Student: The target is a bacterial response regulatory domain-containing protein.

Target sequence: MPKKILTIDDDPYIVKYITEVLSDNGYATCSASSVEEALSVLEAERPDLVTLDMEMPDEWGPRFYRKMSMNPAFKDTPVIVISGLQGIHLAIRNAVATLQKPFDPEELLSIVNRVLESKDAARKAMDGE

Starting minibinder: NNEPVEVSKDFVIEFAKVLKKAQKLAKKSKHKKKPEYEHQLKKKSKIFKKILDDAEVKESGNIIVANDTFLYLQLMLNSIKDIIKDLQQ

The predicted pose of the binder on its target:
């Protein structure tokens, strides 16, 4: 089955851009336009990776990231932080990776692939394979 | 470490003043990025208000927030200041 990626961003243009790039490259996609919707979609879709916009109007990204990290069902789901803020990686130290806006398709695909490969490598190391 | 931190009311007041200044400049601007800046400032205003609404407020006027929230506020303030600089060119 293809890896499934949830995109969380309130901007429909950004959602369309990200989901089209990912689906054109063999990933299954789902989306949420608010933090409240994102929690419902996480439960329903159980994605392999999340991209999270840090500027959501209904809740700020660090608080939502903490909510995910505290939930046993989703705490191991890797999160790529997407932000236009310079230095966001300093504020979100536990994020697996950050992606600075603006970005092109190759930057998005590269970081998604790297994060998913790192998750697989970490799982294998814990299993003793 | 995400321990609570006490943020001075002077910081909160500065954030509000800088944000208001940026919004006024963007509204009157002929800058090519005016629509983008107005959108960004509106989002930052909503986020700032939400953080304040959720924060514990001391009698001094200082607020208590998580450390990562304070770092995020500092990054947003820097971004707003950069918008002001660009609009004033």
């Amino acid at each position: 089955m293809p890896k499934k990626i949830l995109t969380i961003d309130d901007d429909p243009y950004i959602v369309k851009y990200i989901t089209e790039v990912l689906s054109d490259n063999g990933y299954a996609t789902c989306s949420a336009s608010s933090v409240e919707e994102a929690l419902s979609v996480l439960e329903a879709e159980r994605p392999d990776l999340v991209t999270l916009d840090m500027e959501m109007p209904d809740e700020w990204g660090p608080r939502f990231y903490r909510k995910m990290s505290m939930n046993p069902a989703f705490k191991d789901t890797p999160v790529i932080v997407i932000s236009g803020l310079q230095g966001i990686h300093l504020a979100i130290r536990n994020a697996v990776a950050t992606l600075q806006k603006p970005f092109d398709p190759e930057e998005l695909l590269s970081i998604v692939n790297r994060v998913l490969e790192s998750k697989d490598a970490a799982r294998k190391a814990m299993d003793g394979e | 470490n995400n321990e609570p931190v006490e943020v001075s009311k002077d910081f909160v007041i500065e954030f509000a003043k800088v944000l208001k200044k940026a919004q006024k400049l963007a509204k009157k601007s002929k800058h090519k990025k005016k629509p983008e800046y107005e959108h960004q400032l509106k989002k930052k205003s909503k986020i700032f208000k939400k953080i304040l609404d959720d924060a514990e407020v001391k009698e001094s006027g200082n607020i208590i927030v998580a450390n990562d929230t304070f770092l995020y506020l500092q990054l947003m303030l820097n971004s707003i200041k950069d918008i002001i600089k660009d609009l004033q060119q």

Tutor: All structures and binding outcomes here are computed predictions, not measurements.

Student: Is K50→L a gain or a loss for binding? The binder's K50, in helix 2, lies against target W60 and close to target R63.

Tutor: A large predicted gain, and this mutant becomes the incumbent, the best design so far and the base for further substitutions. L50 keeps the W60 contact and adds target D58, though binder K43 loses its salt bridge to target D53. Leucine probably helps by removing a positive charge near R63 while giving the tryptophan a nonpolar neighbour.

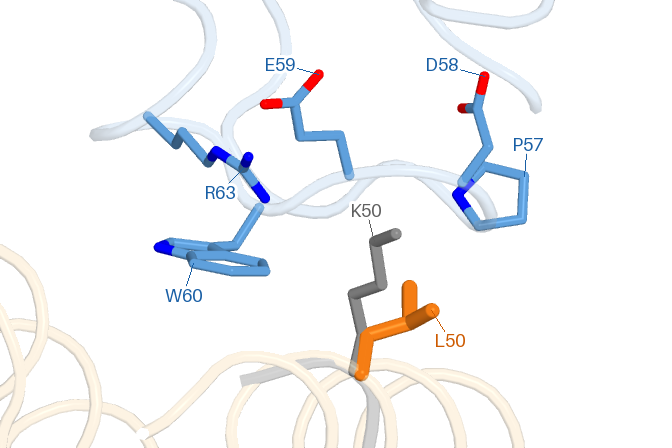
K50→L near target D58, W60 and R63, with the old side chain gray, the new one orange and target residues blue. These views use one predicted model apiece and draw its polar contacts as dashes; the description keeps to bonds found in a majority of the models.

Student: Is L71→I worth making? The binder's L71, in helix 3, touches target A91.

Tutor: Probably, yes. A gain in binding is predicted, and the substitution is carried forward. I71 reaches target L90 as well as A91, so branching nearer the backbone seems to fit this nonpolar stretch of helix better.

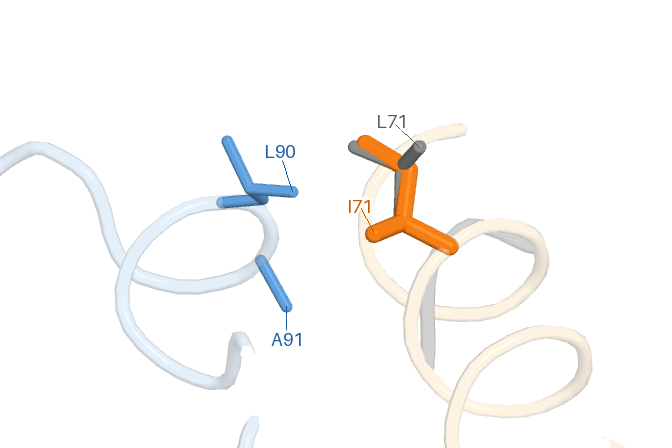
L71→I beside target L90 and A91.

Student: The binder's I51, in helix 2, rests against target W60. After I51→Q, how does binding compare with the incumbent's?

Tutor: It is predicted to be far worse. No reliable bound arrangement emerges, so the new contacts are unknown. A polar amide is presumably a poor replacement for hydrocarbon against the tryptophan ring.

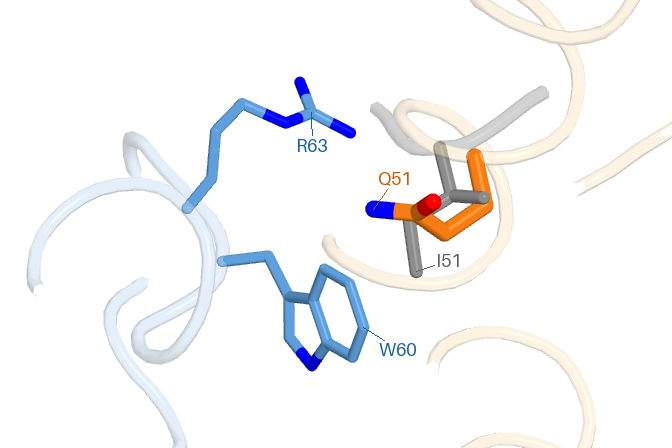
I51→Q with target W60 and R63.

Student: Does N2→D/H39→M/D68→W strengthen or weaken binding? The binder's loop residue N2 touches target R66, and its H39, in helix 2, has no lasting contact. Its D68, in helix 3, touches target P62 and forms a salt bridge with R66.

Tutor: It is predicted to weaken it greatly. D2 now pairs with R66, M39 stays unengaged, and W68 lies against target W60, P62 and R66 without the salt bridge. Binder I47 gains W60, but binder K43 and L50 lose target E55 and D58, respectively. The bulky tryptophan may shift the interface, though no single substitution can be blamed.

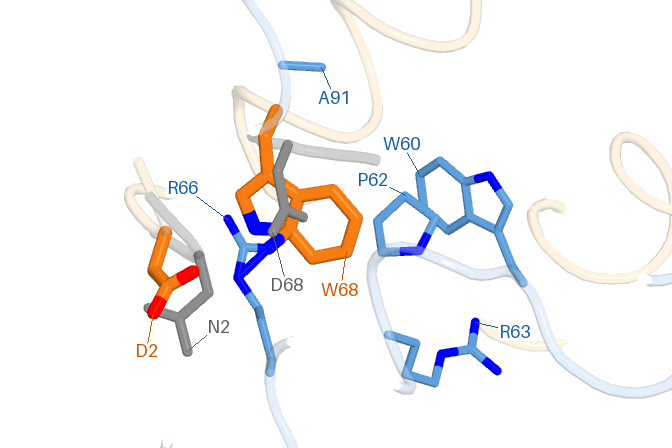
D68→W and N2→D with target W60, P62 and R66.

Student: What does A66→T do to binding? The binder's A66, in strand 3, only grazes target R66.

Tutor: It weakens predicted binding. T66 lies against R66 and hydrogen bonds to it, so the contacts do not explain the loss.

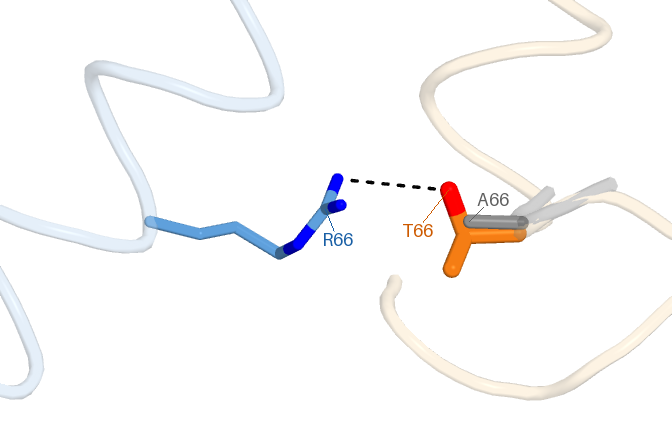
A66→T beside target R66.

Student: I need a binder at least as good as the incumbent. Does K43→M clear that bar? The binder's K43, in helix 2, forms a salt bridge with target D10, touches target E55 and hydrogen bonds to its backbone.

Tutor: No, it is predicted to fall short. M43 touches target E55, M56 and P57 but makes neither polar link. Binder N2 and M76 also lose their contacts. This acidic patch seems to prefer a charged amine to extra nonpolar surface.

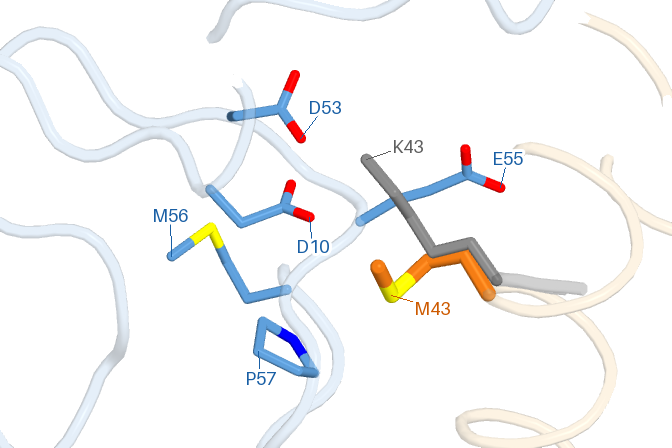
K43→M among target D10, E55, M56 and P57.

Student: Would you call L50→Y a gain or a loss? The binder's L50 sits against target D58 and W60.

Tutor: A loss, by the prediction. Y50 keeps both and adds target E59, while binder N2 slips off target R66. The larger ring may fit less comfortably than leucine, but the contacts give no clear cause.

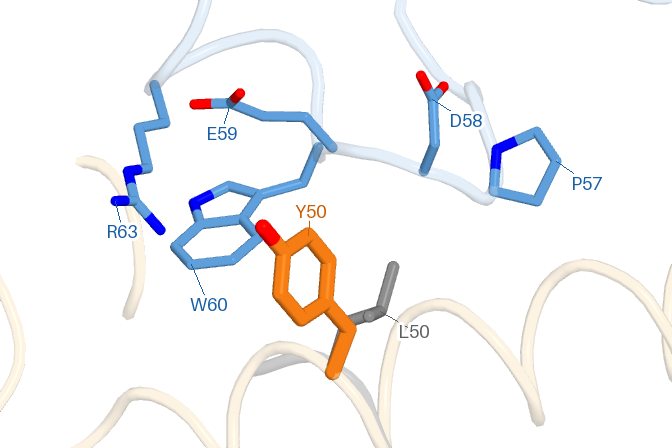
L50→Y near target D58, E59 and W60.

Student: I am thinking about I47→A/D54→G/A66→K. In binder helix 2, I47 touches target E55 and M56, while D54 touches target W60 and pairs with target R63. Binder A66 skims target R66. Worth it?

Tutor: Probably not; binding is predicted to fall sharply, with no dependable placement on the target. Lost packing, a lost salt bridge, a helix loosened by glycine and a lysine near arginine could all contribute.

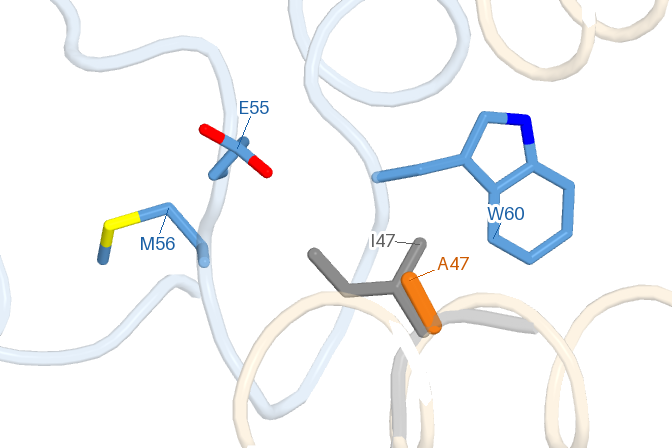
I47→A, overlaid on the earlier design's pose, with target E55, M56 and W60.

Student: How does I47→Y/Y72→W/M76→K compare with the incumbent? Binder I47 meets target E55 and M56. In binder helix 3, Y72 sits among target M54, W60, P62, L85 and I88, hydrogen bonding to the M54 backbone, and M76 touches L85.

Tutor: It is predicted to bind far worse, and its bound position is uncertain. Two larger rings may crowd the interface while lysine puts a charge beside L85, but their effects cannot be separated.

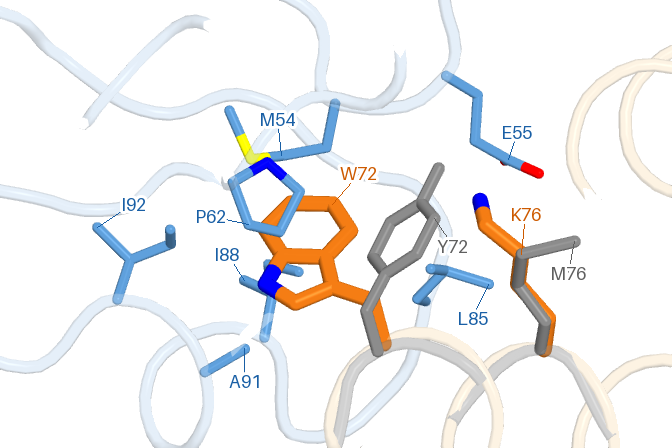
Y72→W and M76→K, overlaid on the earlier design's pose, with target M54, P62, L85 and I88.

Student: Does H39→K strengthen or weaken binding? The binder's H39 has no stable partner on the target.

Tutor: Neither; predicted binding stays about the same, and the incumbent stands. K39 forms a salt bridge with target D11, which perhaps only repays the cost of drawing both charges away from water.

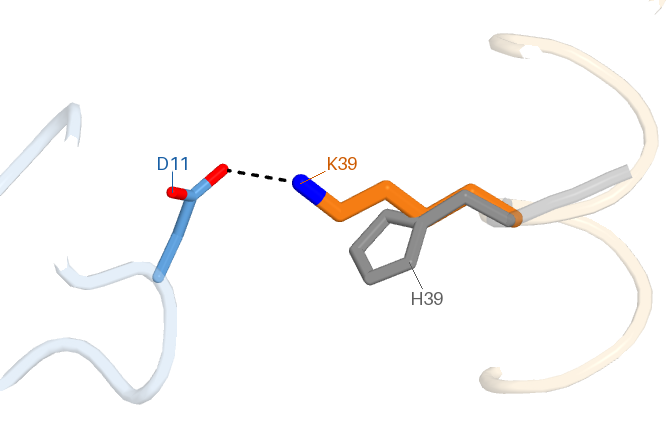
H39→K beside target D11.

Student: What does K43→L/A66→G/L75→F do? Binder K43 links to target D10 and E55, and binder A66 brushes target R66. The binder's L75, in helix 3, lies against target L85, G87 and I88.

Tutor: It greatly weakens predicted binding and leaves no trustworthy model of the complex. Losing the lysine's polar links is a plausible cause, given K43→M, but a flexible glycine or an oversized phenylalanine may also matter.

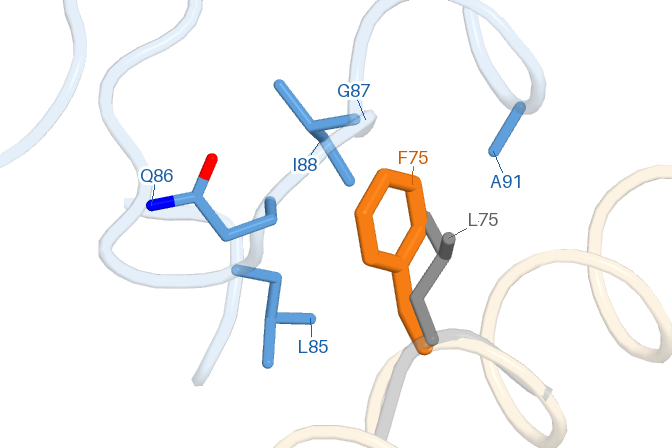
L75→F, overlaid on the earlier design's pose, with target L85, G87 and I88.

Student: Does H39→K/I71→L/M76→Q at least match the incumbent? Binder H39 is unengaged, binder I71 touches target L90 and A91, and binder M76 touches target L85.

Tutor: No, it is predicted to fall far short, and it cannot be placed reliably. H39→K is neutral alone, so suspicion falls on undoing the earlier gain at 71 and setting a polar glutamine beside L85.

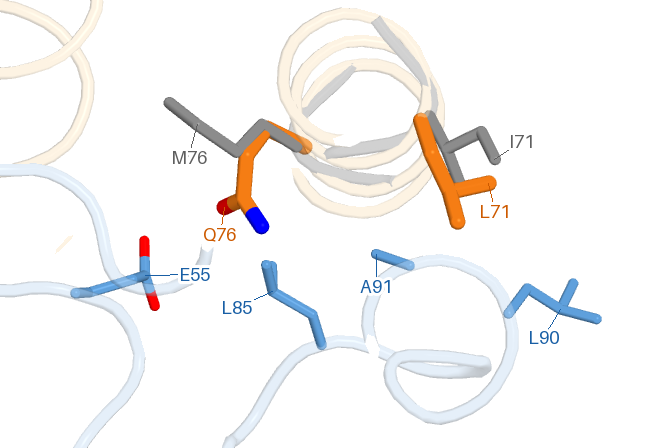
I71→L and M76→Q, overlaid on the earlier design's pose, with target L85, L90 and A91.

Student: Is M76→I a gain or a loss, given that binder M76 touches only target L85?

Tutor: Seemingly neither; the prediction is a wash, so methionine stays. I76 holds the same contact, suggesting that either nonpolar side chain can serve.

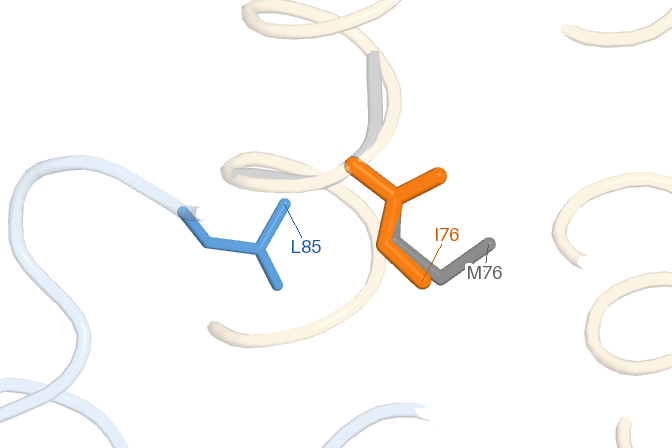
M76→I beside target L85.

Student: Is A66→E worth it? The binder's alanine hardly reaches target R66.

Tutor: Not for binding; no change is expected, and alanine stays. E66 lies against R66 and forms a salt bridge, while binder N2 loses its contact there. The two effects may cancel.

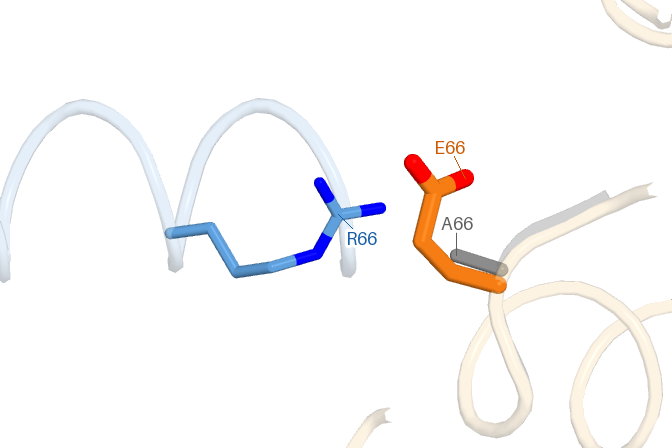
A66→E beside target R66.

Student: Binder L75 contacts target L85, G87 and I88. How does L75→I compare with the incumbent?

Tutor: It is predicted to bind worse. I75 keeps L85 and G87 but misses I88, and binder M76 loses L85. The swap that helps at 71 hurts here, probably because leucine carries its bulk farther out, within reach of I88.

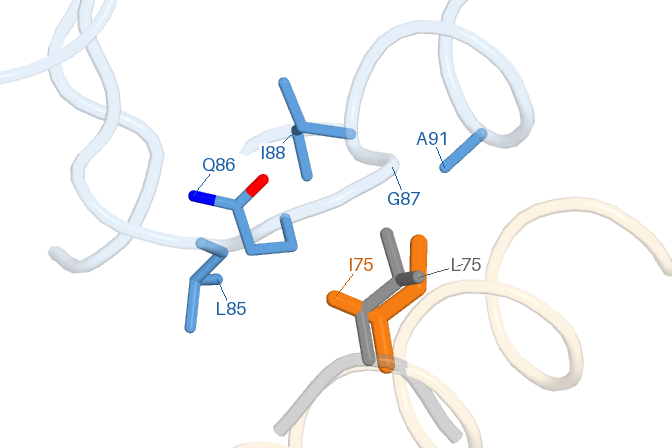
L75→I near target L85, G87 and I88.

Student: Does I47→M strengthen or weaken binding? Binder I47 rests on target E55 and M56.

Tutor: It is predicted to weaken it. M47 meets target E59 and W60 instead, while binder Y72 and M76 lose their packing against target M54 and L85, respectively. The flexible methionine seems to settle elsewhere on the loop and disturb helix 3's fit.

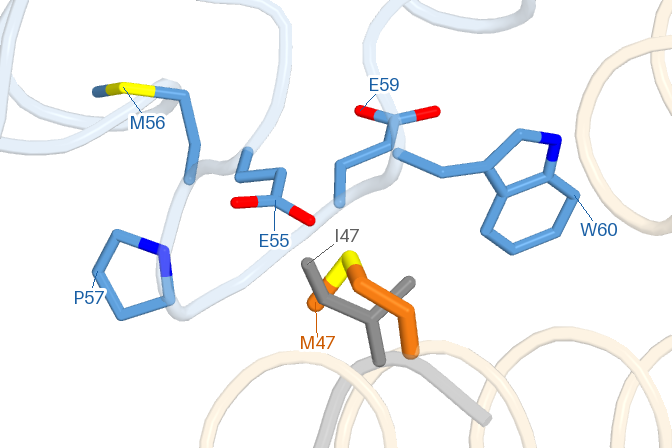
I47→M with target E55, M56, E59 and W60.

Student: What does H39→K/Y72→F/D86→E do? Neither binder H39 nor D86, in helix 3, keeps hold of the target. Binder Y72 hydrogen bonds to the backbone of target M54 and nestles among M54, W60, P62, L85 and I88.

Tutor: It strengthens predicted binding, and all three substitutions enter the incumbent. K39 pairs with target D11, E86 stays unengaged, and F72 keeps the ring's packing without the hydrogen bond. This nonpolar pocket may prefer a ring with no hydroxyl to bury. H39→K being neutral alone fits that idea, but no mutant isolates Y72→F.

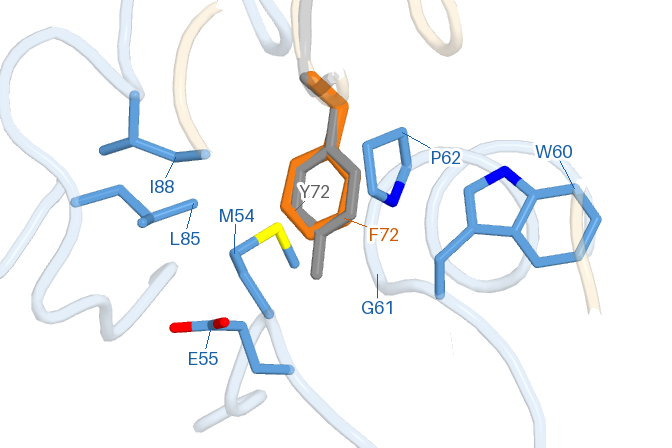
Y72→F among target M54, W60, P62, L85 and I88.

Student: Is N1→Q at least as good as the incumbent? N1, in the binder's opening loop, just brushes target R93.

Tutor: Yes, it is predicted to match it, though it is not carried forward. Q1 has no lasting contact, and binder N2 loses target R66, so this end of the chain probably contributes little.

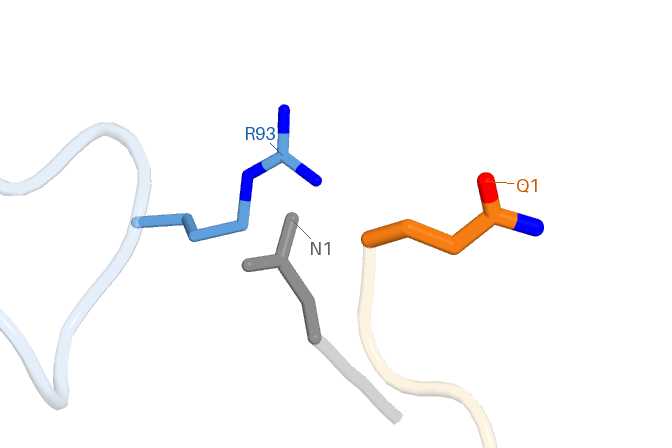
N1→Q near target R93.

Student: Is K44→T/L50→N/I71→L a gain or a loss? Binder K44, in helix 2, forms a salt bridge with target E55. Binder L50 touches target D58 and W60, and binder I71 touches target L90 and A91.

Tutor: A large predicted loss. T44 lets go of the target, and L71 keeps only A91. N50 retains W60, loses D58 and hydrogen bonds to the backbone of target P57. Binder K46 also reaches P57, while binder N2 loses target R66. The new contacts apparently cannot replace the salt bridge and nonpolar packing, though each substitution's share is unknown.

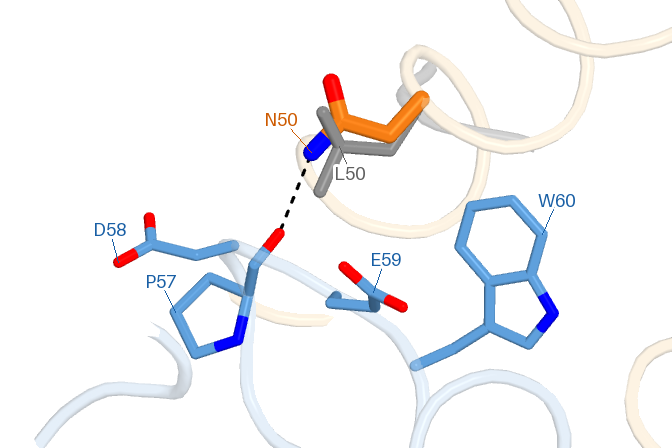
L50→N near target P57, D58 and W60.

Student: Which design is best overall?

Tutor: The one carrying H39→K/K50→L/L71→I/Y72→F/D86→E. It is predicted to bind far better than the start, with a confidently modelled interface.

Its sequence: NNEPVEVSKDFVIEFAKVLKKAQKLAKKSKHKKKPEYEKQLKKKSKIFKLILDDAEVKESGNIIVANDTFIFLQLMLNSIKDIIKELQQ

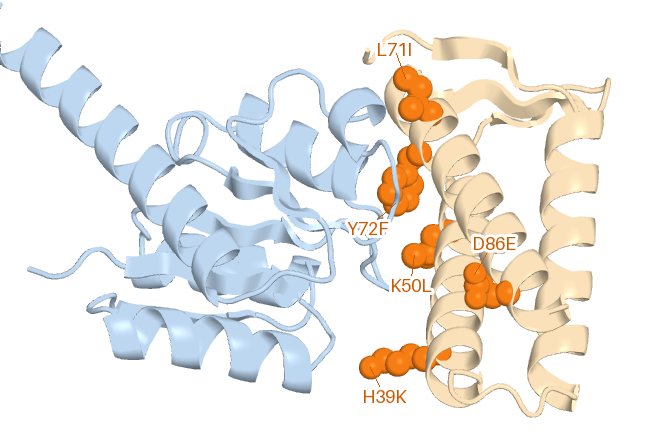
The whole final complex, with the target pale blue, the binder pale orange and side chains that differ from the start as orange spheres.

Student: What does this target want from a binder?

Tutor: The predictions favor two helices presenting closely fitted nonpolar side chains. In binder helix 2, L50 and I51 cover target W60, and I47 rests on target E55 and M56. In helix 3, F72 fills the pocket between target M54, W60, P62, L85 and I88, and T69 hydrogen bonds to W60. Shape matters nearby: isoleucine is favored at binder position 71 and leucine at 75, while 76 accepts methionine or isoleucine.

Around that core, they favor complementary charges. Binder K43 pairs with target D10, the best supported case. Binder K44, D54 and D68 pair with target E55, R63 and R66, respectively, though these are changed only in combinations. Extra salt bridges from binder positions 39 or 66 bring no predicted gain alone.

On the binder, the predictions argue against lysine or tyrosine at 50, glutamine at 51, methionine at 43 or 47, threonine at 66 and isoleucine at 75. Mutants with bulkier rings at 68, 72 or 75, or polar side chains at 76, also fare badly, although their accompanying substitutions may share the blame.